Designing a nanobody against a helical face of a STAS/SEC14 protein

The site on this STAS/SEC14 domain-containing protein from Alteromonadales posed a problem of mixed chemistry. Its helices displayed leucine, proline and aromatic side chains among glutamates and arginines, so a binder had to cover nonpolar surface without stranding charged groups away from water. The binder was a 116-residue nanobody, numbered here sequentially rather than by an antibody scheme.

Target sequence: MKQHGSYQLELRDRTIIVRFTAAWNRETAESMCRDFLELAQTLAAKPWACLVDLRDWGLGGPEVMEPIFEVNHWCAANNQQFEAVVCSKQLQQFFIQQLHTALPNTESRFFETEAEALDWLNDKGFC

Starting nanobody: QVQLVESGGGLVQPRGSLRLSCAASGFTSSILWVSWYRQAPGKEREMVSTIFFVLDMTNYSDSVKGRFTISRDNAKNTVYLHMNSLKPEDTAVYYCNAWDGGESPWGQGTQVTVSS

The predicted pose of the binder on its target:
Amino acid sequence: MKQHGSYQLELRDRTIIVRFTAAWNRETAESMCRDFLELAQTLAAKPWACLVDLRDWGLGGPEVMEPIFEVNHWCAANNQQFEAVVCSKQLQQFFIQQLHTALPNTESRFFETEAEALDWLNDKGFC
Amino acid sequence: QVQLVESGGGLVQPRGSLRLSCAASGFTSSILWVSWYRQAPGKEREMVSTIFFVLDMTNYSDSVKGRFTISRDNAKNTVYLHMNSLKPEDTAVYYCNAWDGGESPWGQGTQVTVSS
């Protein structure tokens, strides 16, 4: 099945910034996970952080969760310390909270704006 | 709860090869991924390679890419790290770790020493 929806990834020092766009299917989630892991493996030896921008994200079905869940468990075991989530809808927040059960040692926080999320990460020593 | 035992380390000459084994016991089918890590004296533990069971992919640190291969044998509940073209810089204690509904405990590891 073709990918539906899209994402952008950026690495700023030791922070991965990922932006989700439109509604996702499993193929898009898997593609994002593969690209994310290519960046995250370069950071795994020392503390790092992530910013996830969901403002333009249209969600996905439950099949989107499984690959992201696998990656989140790996990230938690490989030094992800912080995750800032920028979202504008409660359903986006609820979806991501389910995935955060895989990040028990990562401090996660939700923000309405990217500026607030970046300020929080900056206070923690990241981008 | 899954338990992992590393084996297969030893002393090898530069450009030699070794195969490390990560044998799993006590688990029934829920492992998501298995990773190899290594720690050299005075250095932090670093990820070497991961095999992801859901994504059906493998990943490698830049320092070992092209030289090491991770694989699995489901019949033996074992993950292997095939190490080729070994360098003195690969000298370390190698550990495996997994996710199986909970993070697996760290074992004693297996020492790999590449002579200079």

All structures were predicted, and each outcome came from comparing modelled interfaces rather than from measurement.

At the start, the binder's CDR2 laid F52 against target L37, E70 and W74, while the backbone of residues 53 to 55 hydrogen-bonded to target E70. L32 and W33 of CDR1 and W99 of CDR3 gathered around target H73. Each design was compared with its parent, the best design up to that point.

1. F52W, V54K and L55E, all in CDR2, sharply reduced predicted binding. In the parent, V54 had rested on target E66, P67 and E70, and L55 on target E30 and C33. The variant could not be placed reliably, so its contacts were unknown. A larger ring at 52 or an acid near target E30 might have been responsible, but the effects could not be separated.

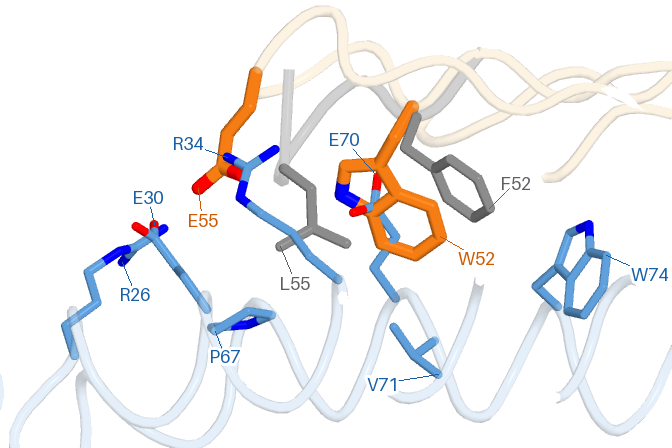
L55E and F52W overlaid on the parent's pose, with old side chains in gray, new ones in orange and target residues, including E30, E70 and W74, in blue. Only one of the repeated predictions is pictured each time, with dashes for its possible hydrogen bonds; a bond that most other predictions lack is treated as absent in the text.

2. F52D alone made the nanobody far less likely to bind, by the model. No dependable binding orientation emerged. Aspartate removed the ring that had covered target L37 and W74 and would have brought a negative charge near target E70, so lost packing and repulsion were both plausible causes.

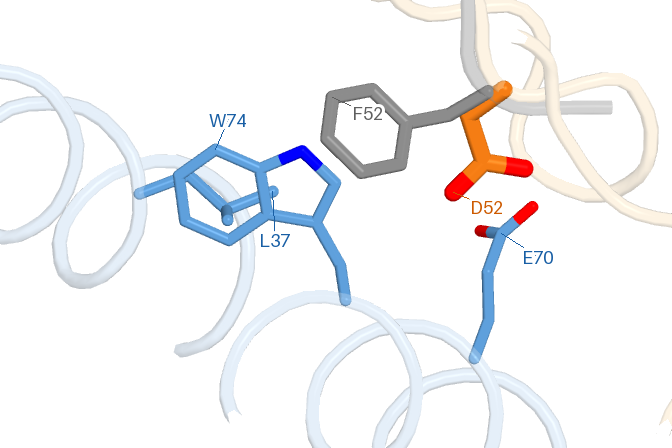
F52D superimposed on the parent's pose, with target L37, E70 and W74.

3. With L32N in CDR1, predicted affinity rose. Leucine had touched target E70 and H73, whereas asparagine kept only the contact with E70. An amide may have suited the neighbourhood of a carboxylate better than a hydrocarbon did, although no new hydrogen bond appeared to explain the gain. This design became the parent.

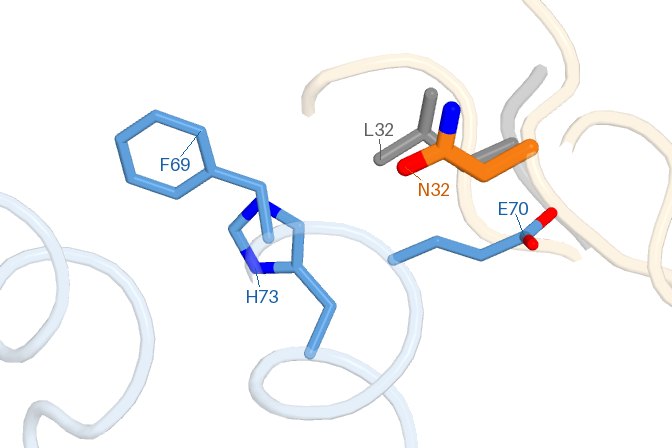
L32N beside target F69, E70 and H73.

4. Predicted affinity fell steeply with N32L and V34M in CDR1 and V54G in CDR2. V54 had packed against target E66 and E70 and bonded to E70 through its backbone, but glycine only grazed target E30 and E70. The binder's L55 also lost its backbone bond to target E70, suggesting that a more flexible loop held that carboxylate poorly. Position 34 had no persistent contact in either form, and L32 still met target E70, though it undid the previous gain.

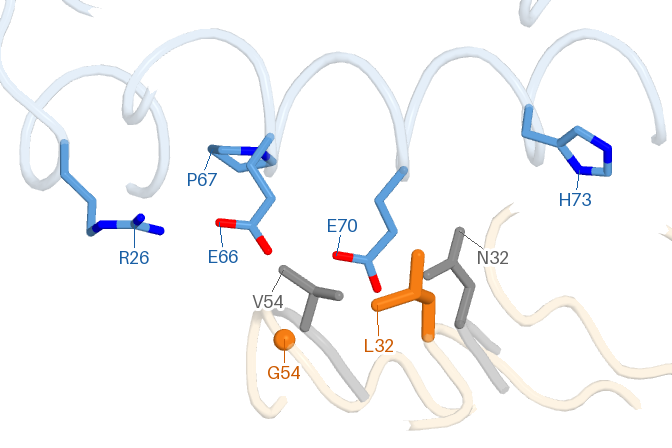
V54G and N32L near target E66, P67, E70 and H73.

5. Combining F52L with V54A greatly reduced predicted binding, and the model found no convincing placement. Both substitutions kept CDR2 nonpolar but shrank side chains that had lain against target L37, E66, E70 and W74. Hydrophobicity was apparently not enough without the size and shape to match.

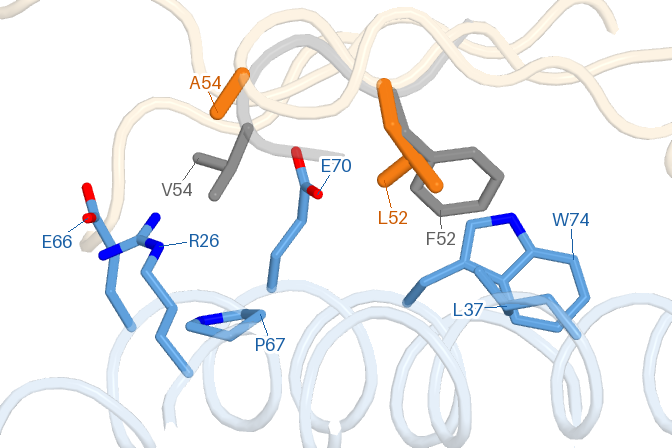
F52L and V54A laid onto the parent's pose, near target L37, E66, E70 and W74.

6. The design carrying N32L, V34I and M57I was less likely to bind, by the model. In CDR2, M57 had spanned target R34 and L37, while the shorter, branched isoleucine reached only R34. L32 regained target H73, and position 34 again formed no lasting contact. Since leucine at 32 had already proved less favorable than asparagine, the loss could not be pinned on M57I.

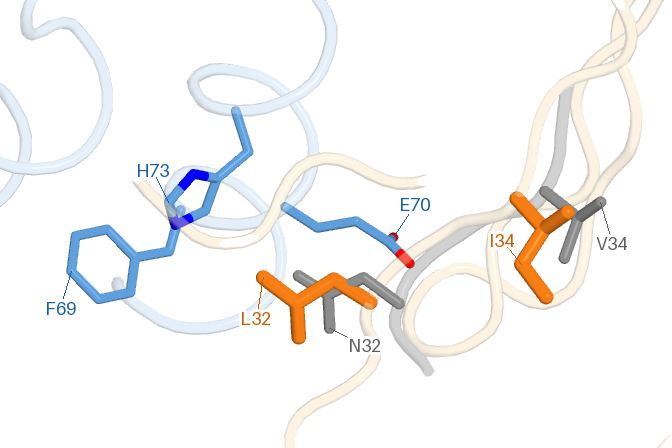
N32L and V34I, with target F69, E70 and H73.

7. S35G in CDR1 and N59V in CDR2 together improved predicted binding. Glycine gave up a marginal contact with target W74, and valine sat against target Q41 as asparagine had. Elsewhere, the binder's M57 reached target E38 and its W99 reached target F69, while N32 drew away from target E70. A nonpolar residue at 59 may have helped the interface settle. Both substitutions passed into the new parent.

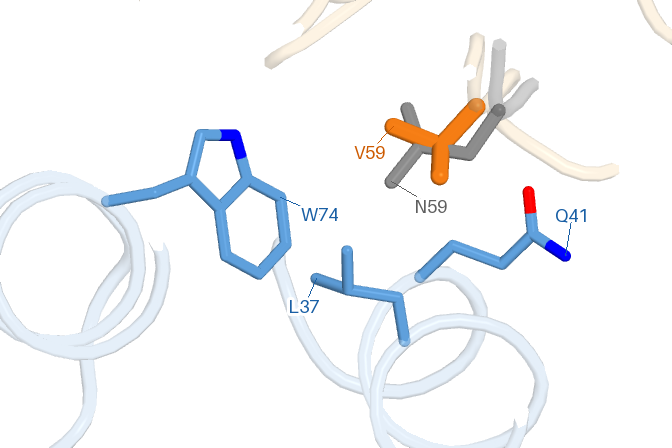
N59V beside target L37, Q41 and W74.

8. After F52M and L55A, predicted affinity fell markedly. Methionine still reached target L37, E70 and W74, but without a flat, rigid ring. Alanine lost the leucine's packing against target E30, C33 and P67, along with the backbone bond to target R34. Either change could have been costly, and a new salt bridge from binder K65 to target E38 did not make up the difference.

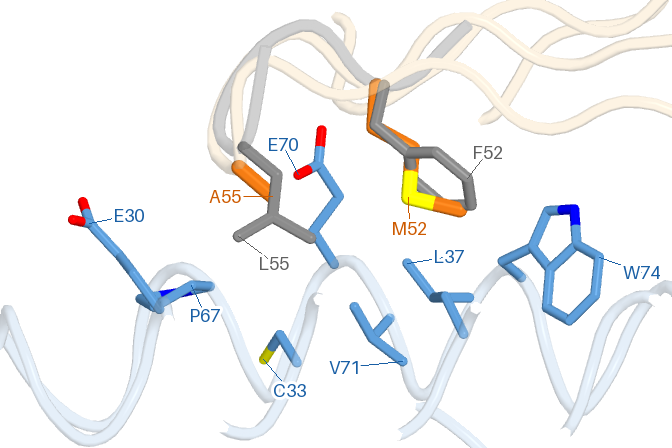
L55A and F52M among target E30, C33, L37, P67, E70 and W74.

9. Predicted binding was reduced by F53Y, V59Q and W99F. Y53 preserved the backbone bond to target E70, and Q59 stayed on target Q41 while adding a hydrogen bond to the backbone of target L37. In CDR3, phenylalanine remained against target H73 but lost the hydrogen bond to it and the contact with target F69. Its lack of a side-chain donor offered one explanation, and the return of a polar residue at 59 another.

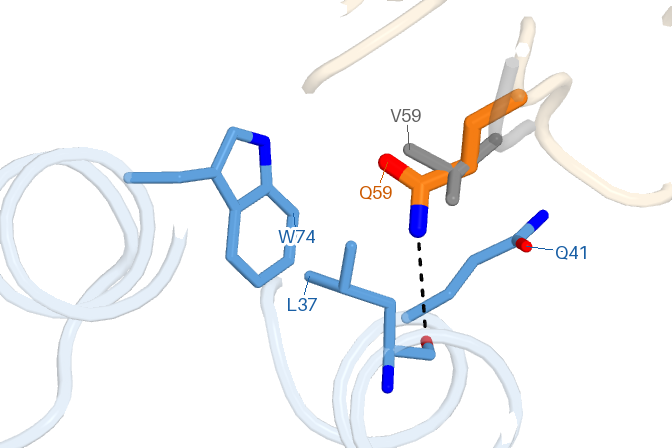
V59Q with target L37, Q41 and W74.

10. W33F, G35S and L55I made the nanobody more likely to bind, by the model. F33 kept target H73 and W74 and exchanged A77 for E70, while the restored S35 brushed target W74. I55 retained target E30, C33 and P67 and added packing against R34. Binder N32 and W99 now touched target E70, and V59 reached target W74. Better packing seemed to outweigh the loss of backbone bonds from positions 53 and 55 to target E70, though no single substitution could be credited. All three were carried forward.

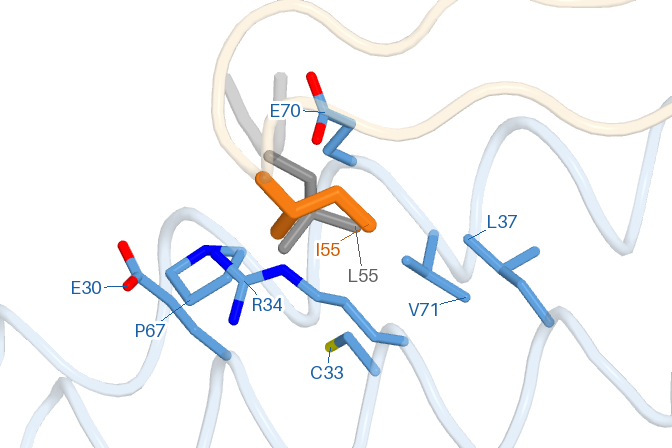
L55I among target E30, C33, R34, P67 and E70.

11. W99Y left predicted binding essentially unchanged. Tyrosine both packed against target H73 and hydrogen-bonded to it, but no longer reached target F69 or E70. Framework contacts with target N78 also lapsed, while the binder's F53 regained its backbone bond to target E70. An aromatic residue able to bond with that histidine therefore seemed sufficient here. The parent kept its tryptophan.

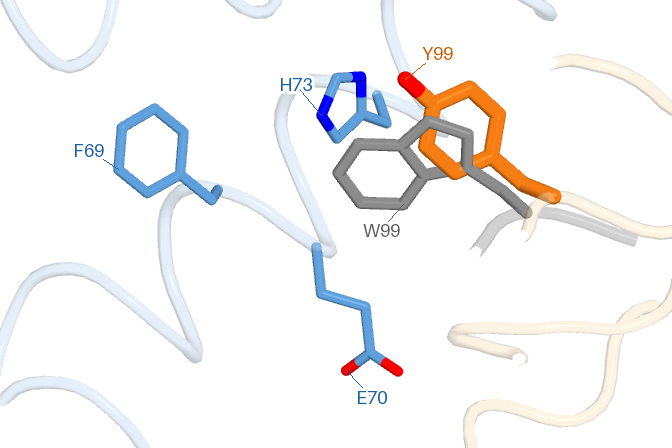
W99Y beside target F69, E70 and H73.

12. With F52R, I55V and G101P, the nanobody was far less likely to bind, by the model, and had no trustworthy pose. Arginine would have brought charge onto target L37 and W74, and valine offered less bulk toward target C33 and P67. Proline could also have distorted CDR3, where G101 had only skimmed target F69. Any of these might have contributed.

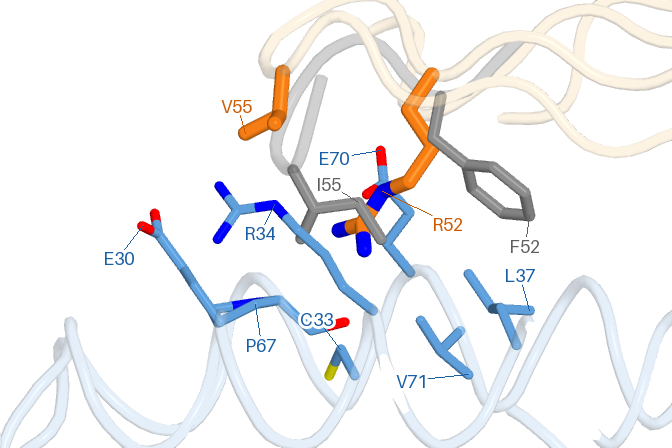
I55V and F52R overlaid on the parent's pose, with target C33, R34, L37, P67 and E70.

13. Predicted affinity held about level with S104Y in CDR3. Serine had scarcely reached target H73, whereas tyrosine packed against it and formed a hydrogen bond. However, binder F33 and W99 lost their packing on target E70, and I55 its packing on target R34, so gains and losses may have cancelled. The substitution was not retained.

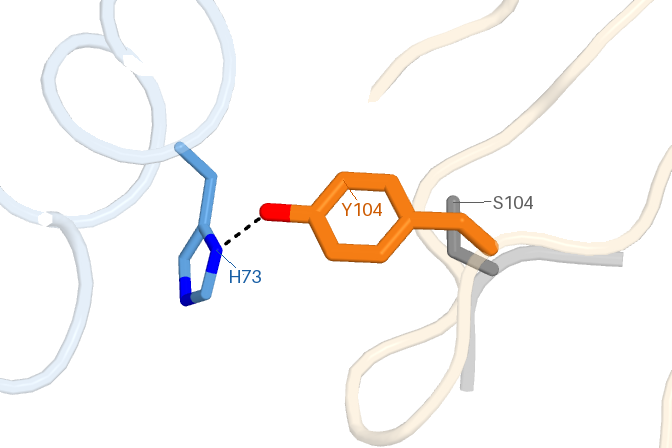
S104Y next to target H73.

14. The reversion V59N reduced predicted binding. Asparagine kept target Q41 but lost target W74, and the backbone of binder Y60 no longer bonded to Q41. Because it was made alone, this substitution showed the model's preference for valine, probably because its methyl groups suited the target's indole ring better than an amide did.

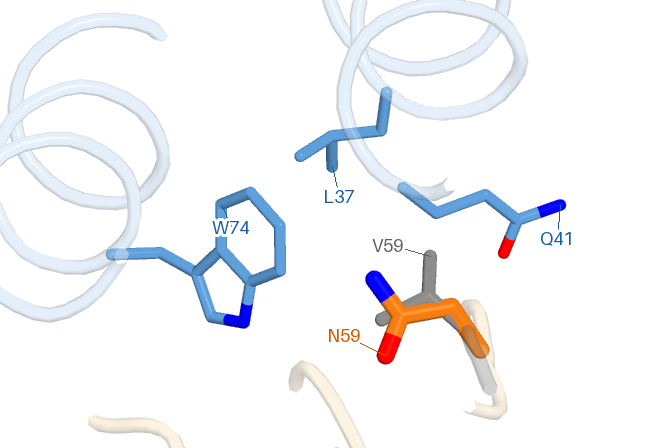
V59N near target L37, Q41 and W74.

15. S35Y, F52L and V54R brought a large fall in predicted affinity. The nanobody shifted on the target, with L52 holding target L37 but losing E70 and W74, and Y35 only glancing off target A77 and N78. R54 formed a salt bridge with target E66, as did binder E44 with target K46. These charge pairs apparently could not replace the parent's packing, which had also included I55 against target C33.

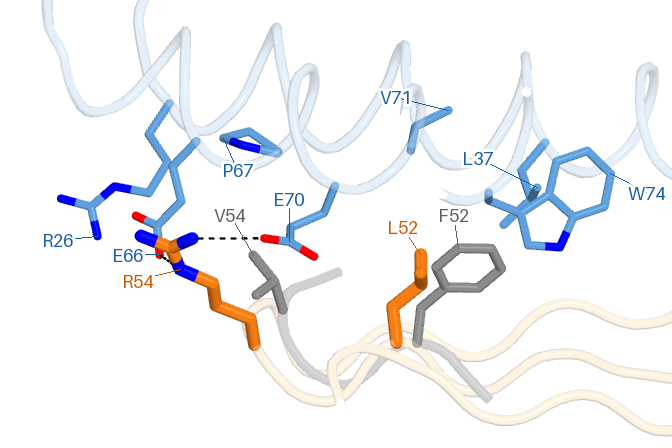
V54R and F52L with target L37, E66, E70 and W74.

16. Pairing F52W with W99G strongly reduced predicted binding and left the pose uncertain. Glycine removed the whole side chain that had engaged target F69, E70 and H73, while tryptophan may have been too large for the space by target L37 and W74. As in the first design, F52W came with other changes, so its own cost remained unknown.

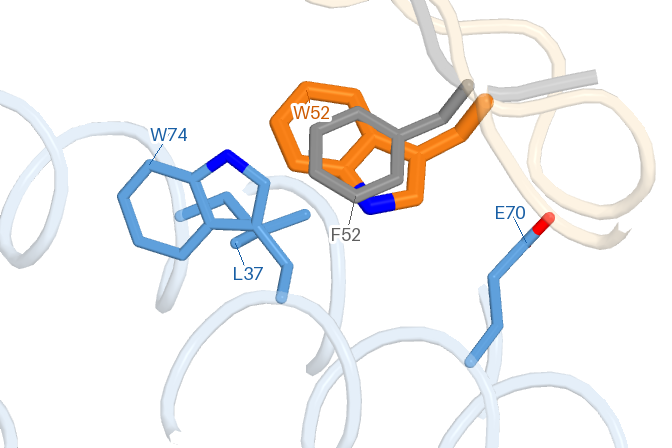
F52W beside target L37, E70 and W74.

17. Predicted affinity dropped sharply with S35L and I55F. F55 kept the isoleucine's contacts and extended to target L37 and V71, while L35 lay only lightly against target W74 and N78. Yet binder W99 lost target F69 and E70, and framework Y37 lost its hydrogen bond to target N78. Extra bulk at either position may have disturbed the fit elsewhere, despite the broader local contact.

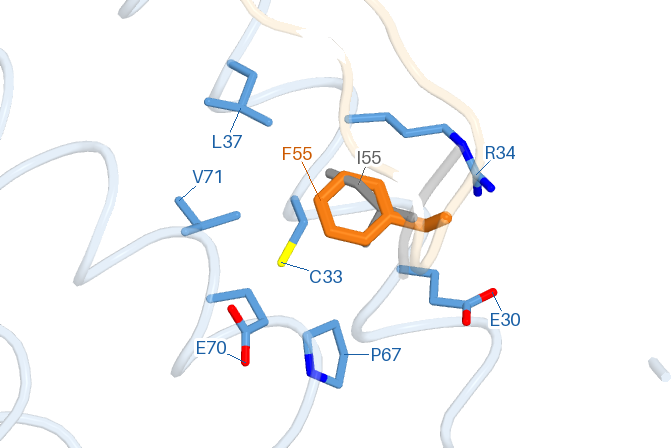
I55F among target E30, C33, R34, L37, P67 and V71.

18. F52K, V54H and W99S left the nanobody much less likely to bind, by the model. No credible complex was obtained. Polar or charged groups had replaced side chains that packed around target E70 from both CDR2 and CDR3, which probably removed too much complementary surface at once.

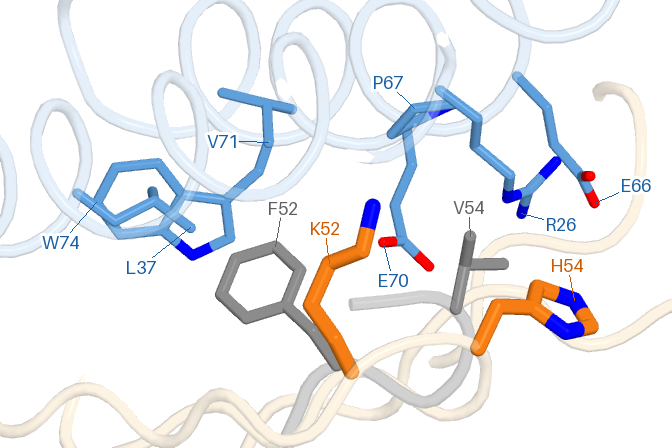
F52K and V54H superimposed on the parent's pose, with target L37, E66, E70 and W74.

The best design overall was design 10, which differed from the start by L32N, W33F, L55I and N59V. Its predicted binding was greatly improved over the starting nanobody, and its interface was modelled with confidence.

Final nanobody: QVQLVESGGGLVQPRGSLRLSCAASGFTSSINFVSWYRQAPGKEREMVSTIFFVIDMTVYSDSVKGRFTISRDNAKNTVYLHMNSLKPEDTAVYYCNAWDGGESPWGQGTQVTVSS

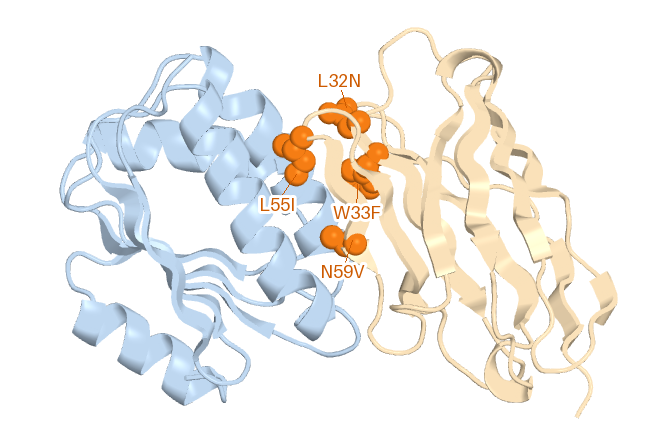
The whole final complex, with the target in pale blue, the binder in pale orange and side chains that differ from the start as orange spheres.

The predictions favored a closely fitted, nonpolar CDR2. At its centre was F52, against target L37, E70 and W74. Every design that replaced it fared far worse, although only aspartate was tested alone. Around it, the preferred arrangement had valine at 54 against target E66 and E70, isoleucine at 55 against target E30, C33, R34 and P67, and methionine at 57 across target R34, L37 and E38, all on the evidence of combined substitutions. Single substitutions supported valine over asparagine at 59, by target Q41 and W74, and asparagine over leucine at 32, by target E70.

Near target H73, the favored designs carried an aromatic residue at 33 and a hydrogen-bonding aromatic at 99, either tryptophan or tyrosine. Binder T50, Y37 and Y60 supplied hydrogen bonds to target W74, N78 and Q41, respectively, but were never varied. The model disfavored designs that put charge at 52, 54 or 55, shrank those side chains, or added bulk at 35 together with CDR2 changes. An extra salt bridge or hydrogen bond brought no predicted gain in designs that gave up established packing.